User: The target is a toxin-antitoxin system protein from the Terrabacteria group.

Target sequence: MKIHFAYYNQYKNGIDIAFADNTLLFLSCAEAEKNLHTTPNSQRLIDNLAIDNPLMYAALALDCELQAWADAMDTNWNPY

Starting nanobody: EVQLVESGGGVVQPGRSLRLSCAASGFTLSDYPMHWVRQAPGKGLEWIGNIDIFGGTQYNPSLKSLVTISRDDSTNTLYLQMNSLRAEDTAIYYCAREDEEDYPMYYWSEYFDYWGKGTLVTVSS

All structures and binding changes here come from computational prediction rather than laboratory measurement.

What do the binder substitutions Y32R and E98R do?

Reply: Y32 in CDR1 grazes target Y11, while E98 in CDR3 hydrogen-bonds to target N9 and forms a salt bridge with target K12. The mutant ranks worse than the start, with no reliable pose. Arginine at 98 may repel that lysine, though either substitution could be responsible.

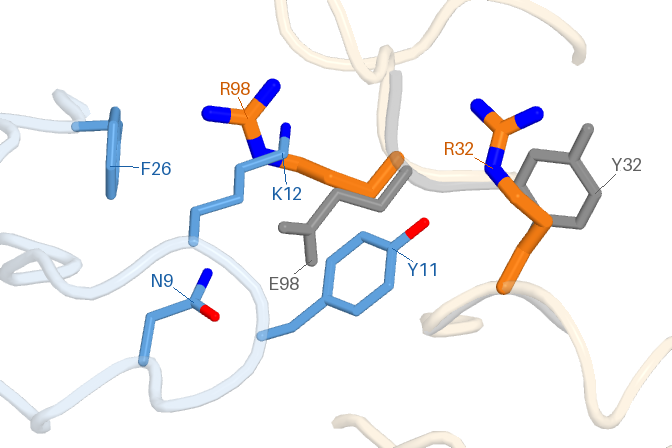
E98R and Y32R are overlaid on the earlier pose near target N9, Y11 and K12, with old side chains gray, new ones orange and target residues blue. Only one of the repeated predictions is pictured each time, with dashes for its possible hydrogen bonds; the text goes by what most predictions agree on, which may be fewer bonds.

User: What about E100D with Y107T?

Reply: In CDR3, E100 brushes target Y11 and K12, and Y107 rests on target T23 and L25. The pair underperforms in silico. Its placement is uncertain, but threonine may be too small to cover the tyrosine's patch.

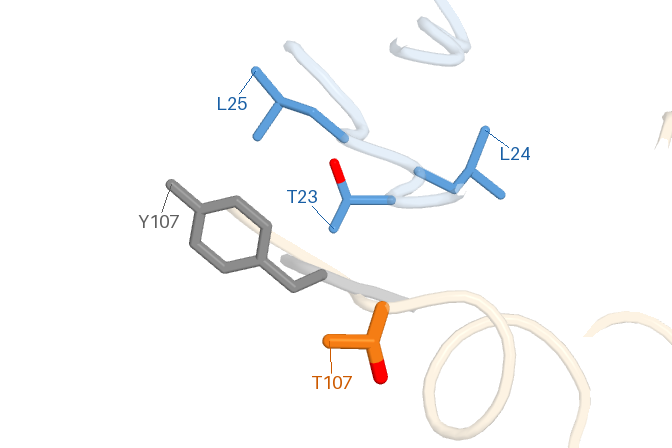
Y107T is shown beside target T23, L24 and L25.

User: And E100S with E101D?

Reply: Both CDR3 glutamates lightly touch target K12, and E100 also skims target Y11. The ranking is essentially unchanged. S100 settles against target Y11 and binder E46 meets target N22, apparently adding little.

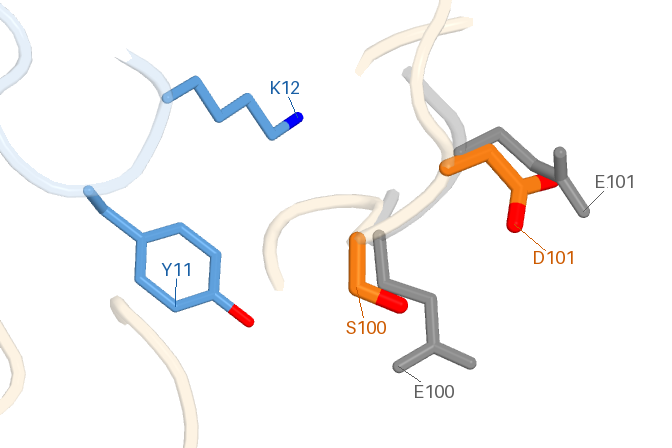
E100S and E101D appear with target Y11 and K12.

User: How do D31E and F54V fare?

Reply: D31 in CDR1 grazes target Y11, and F54 in CDR2 leans on target Q10. Predicted affinity stays about level. E31 keeps its light touch, V54 has no stable contact, and binder E46 reaches target N22. The phenyl ring seems dispensable.

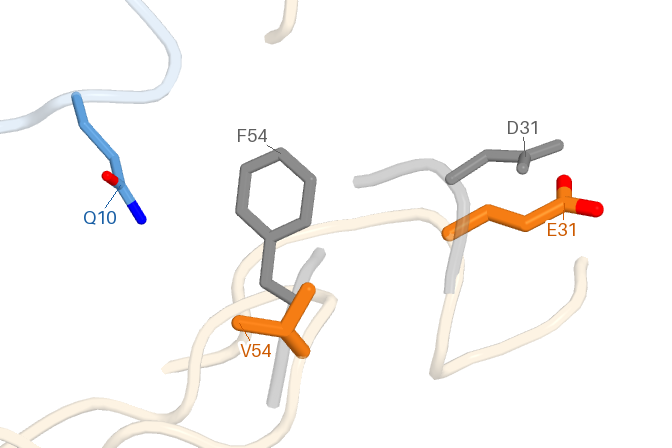
D31E and F54V are drawn with target Q10.

User: What happens with I53P and M105Y?

Reply: I53 in CDR2 contacts target Y11, and M105 in CDR3 lies against target L25. The calculation has no real preference. Both replacements keep those partners, perhaps explaining the tolerance, although binder Y106 loses its hydrogen bond to target K12 and binder Y107 leaves target T23.

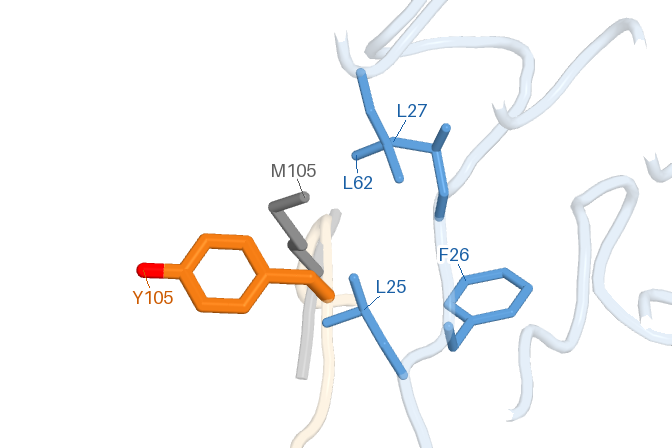
M105Y is shown near target L25, F26, L27 and L62.

User: And I53T with Y107R?

Reply: I53 sits against target Y11, and Y107 covers target T23 and L25. Predicted affinity is lower, and no dependable pose emerges. A charged side chain plausibly suits that leucine less than an aromatic ring does.

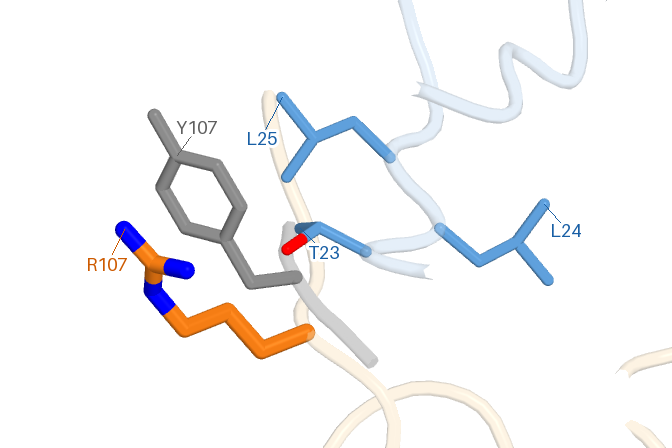
Y107R appears beside target T23, L24 and L25.

User: What about P33V and E98Y?

Reply: P33 in CDR1 presses on target Y11, while E98 engages target N9 and K12 close to the like-charged target D16. This mutant is disfavored by the calculation and cannot be placed reliably. As with arginine, losing glutamate's polar contacts may outweigh any relief of repulsion.

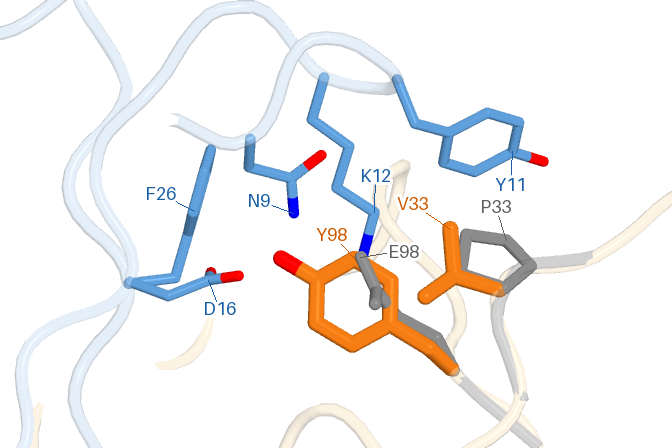
E98Y and P33V are overlaid on the earlier pose near target N9, Y11, K12 and D16.

User: How about Y103Q with Y107Q?

Reply: Y103 in CDR3 skims target F26 and S28, and Y107 lies over target T23 and L25. The modelled interaction gets weaker. The new contacts are uncertain, but flexible, polar glutamines probably replace flat rings poorly here.

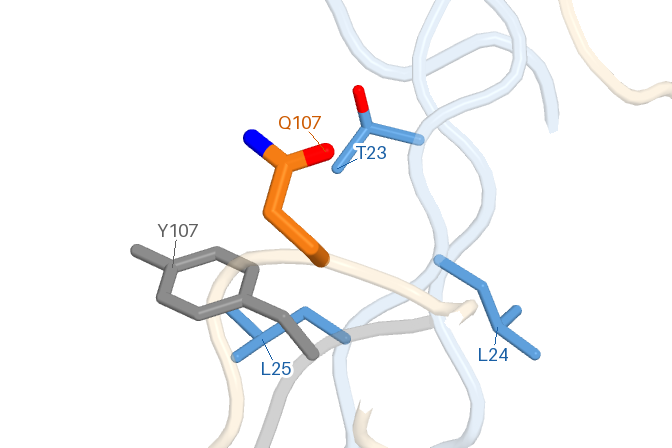
Y107Q is drawn with target T23, L24 and L25.

User: What does M105Y do alongside S109H?

Reply: M105 touches target L25, while S109, also in CDR3, has no lasting target contact. The mutant ranks worse, without a trustworthy pose. M105Y is tolerated alongside I53P, so suspicion falls on S109H or the combination, but the contacts offer no explanation.

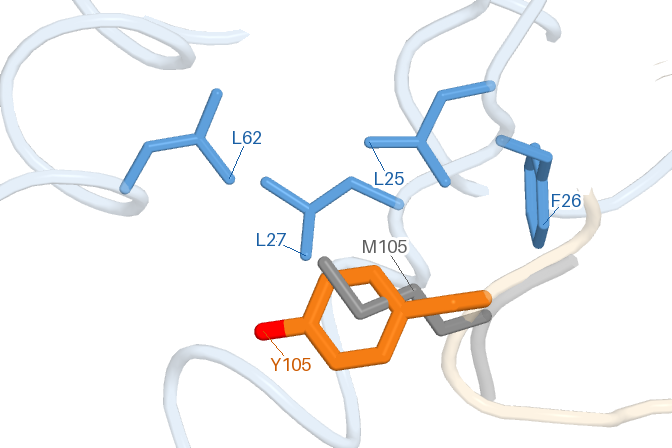
M105Y appears with target L25, F26, L27 and L62.

User: And D52Y with Q58K?

Reply: In CDR2, D52 just reaches target Q10, and Q58 rests on target Y7. The modelled interaction holds about steady. Y52 brushes target Y8, N9 and D16, K58 stays on target Y7, and binder E46 meets target N22. Lysine's aliphatic stem probably stands in for glutamine's.

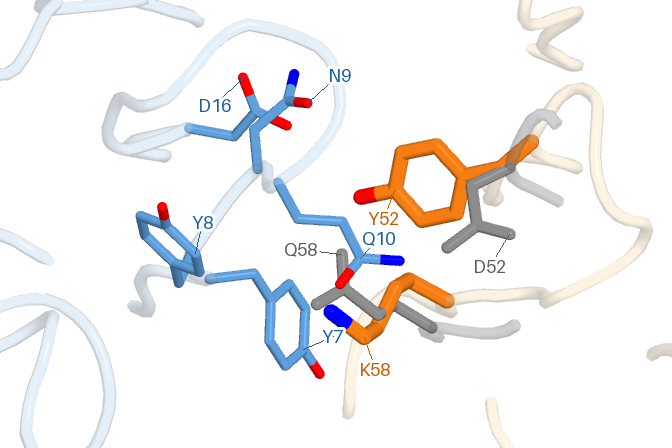
Q58K and D52Y are shown among target Y7, Y8, N9, Q10 and D16.

User: What comes of Q58Y and P104T?

Reply: Q58 contacts target Y7. P104 in CDR3 touches target E31 and shares a backbone hydrogen bond with target S28. The pair underperforms in silico, leaving the pose unresolved. Proline may hold the loop in shape for that bond, though Q58Y could also contribute.

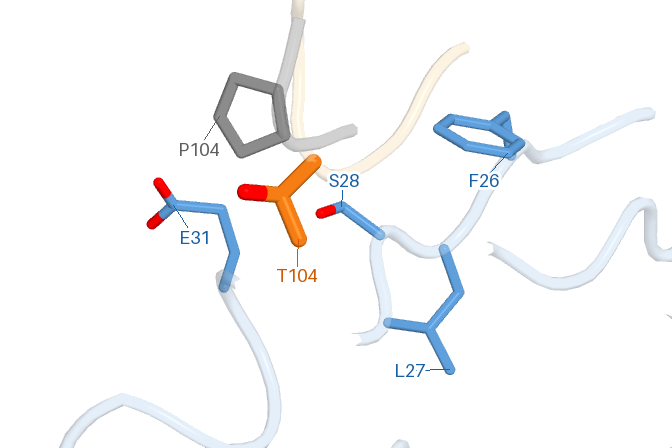
P104T is drawn near target F26, L27, S28 and E31.

User: What about D52E with Y107P?

Reply: D52 grazes target Q10, and Y107 sits on target T23 and L25. Predicted affinity is lower, with no convincing placement. Proline removes the aromatic ring and may distort the stretch of CDR3 that pairs with the target strand.

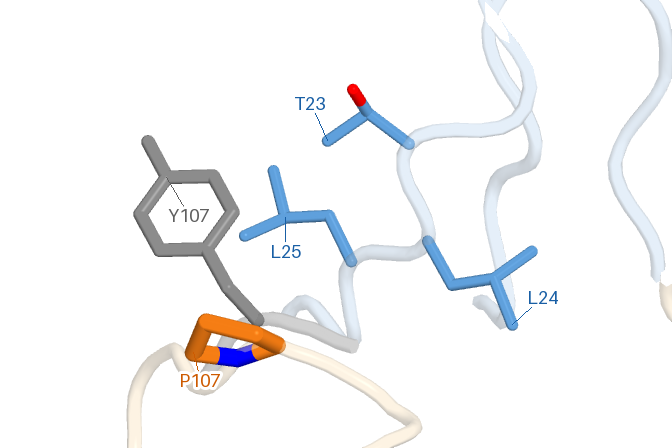
Y107P is shown with target T23, L24 and L25.

User: And Y107L with W108R?

Reply: Y107 covers target T23 and L25, while its neighbor W108 lies against target L24 and hydrogen-bonds to it, backbone to backbone. The calculation disfavors this mutant and leaves its geometry uncertain. Leucine may lack tyrosine's breadth, and arginine may bring charge onto a hydrophobic surface.

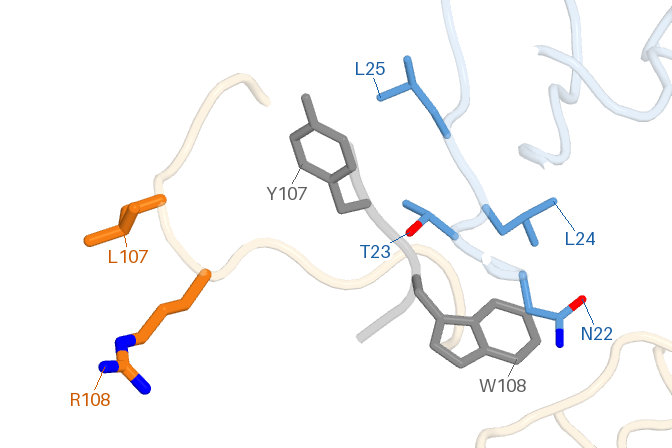
Y107L and W108R are overlaid on the earlier pose beside target N22, T23, L24 and L25.

User: How do E100S and Y106V fare?

Reply: E100 brushes target Y11 and K12. Y106 in CDR3 hydrogen-bonds to target K12 and meets target F26 through both packing and backbone pairing. The mutant ranks far better than the start and replaces it as the working design.

S100 rests on target Y11, and V106 keeps both contacts with target F26 but drops the bond to K12. Binder D99 gains a salt bridge to target K12, binder Y103 settles onto target K12 and F26, and binder Y111 leaves target L24. Small, strand-favoring valine may let the loop close around the lysine. E100S changes little alongside E101D, which points toward Y106V without isolating it.

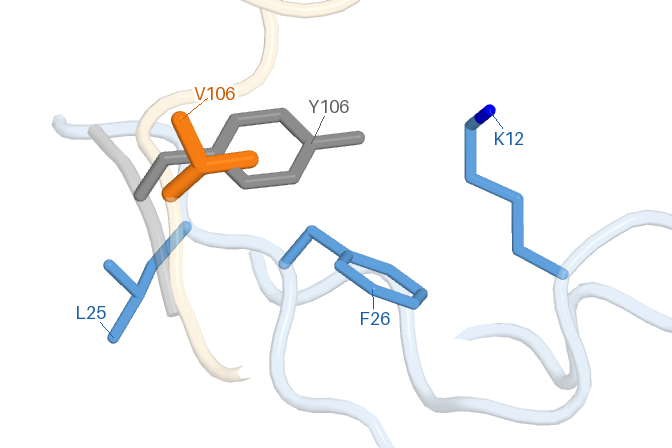
Y106V appears beside target K12, L25 and F26.

User: What do Q58Y and Y103P do to this working design?

Reply: Q58 leans on target Y7. Y103 lies against target K12 and F26, and its backbone hydrogen-bonds to target S28. The modelled interaction gets much weaker, so neither substitution is kept.

Both new residues retain their packing partners, but binder D99 loses its salt bridge, binder S100 leaves target Y11, and binder E98 sits near the like charge of target D16. Proline may reshape CDR3, although Q58Y appears in another disfavored mutant too.

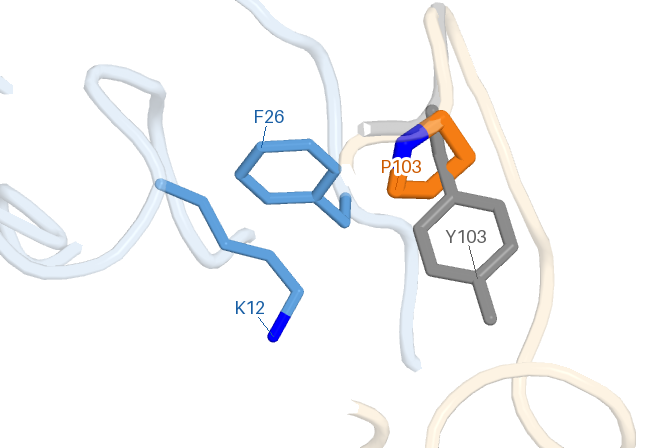
Y103P is drawn with target K12 and F26.

User: And S100A with W108M?

Reply: S100 touches target Y11. In the working design, W108 contacts target D16, I17, L24, L25 and F26, hydrogen-bonding to the backbones of L24 and L25. The mutant outperforms the working design in silico, and both substitutions are kept.

A100 stays on target Y11. M108 retains packing with target D16, L24 and L25, plus the backbone bond to L24. Binder W47 now reaches target L24, and binder Q58 hydrogen-bonds to the backbone of target Y8. Flexible methionine may let the nanobody seat more closely, but alanine's share cannot be separated.

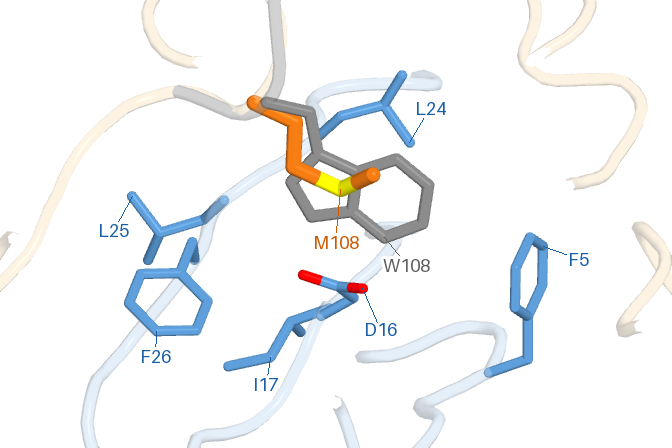
W108M is shown among target F5, D16, I17, L24, L25 and F26.

User: Which design ranks best overall, and what does this target want from a binder?

Reply: The best carries E100A, Y106V and W108M relative to the start. Its predicted affinity is far higher, and its interface is confidently modelled.

Final sequence: EVQLVESGGGVVQPGRSLRLSCAASGFTLSDYPMHWVRQAPGKGLEWIGNIDIFGGTQYNPSLKSLVTISRDDSTNTLYLQMNSLRAEDTAIYYCAREDAEDYPMVYMSEYFDYWGKGTLVTVSS

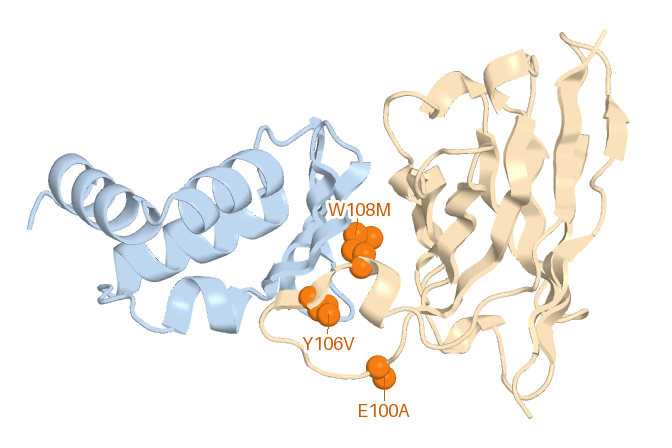
The whole final complex shows the target in pale blue and the binder in pale orange, with side chains that differ from the start as orange spheres.

The predictions favor a CDR3 whose backbone at 104, 106 and 108 pairs with target S28, F26 and L24. Along it they prefer proline at 104, compact valine at 106, flexible methionine at 108 and aromatic tyrosines at 103 and 107. Acidic binder E98 and D99 flank target K12, and binder Y111 hydrogen-bonds to target D16. Nonpolar binder P33, I53 and A100 meet target Y11, while binder W47 and residues 58 to 61 cover target F5 and Y7.

Binder positions 31, 52 to 54, 101 and 105 appear to tolerate some change. Because the substitutions come in pairs, single-position lessons remain inferences, but the predictions argue against replacing E98 or Y107, putting proline at 103, tyrosine at 58 or arginine at 108, or disturbing the loop's backbone pairing.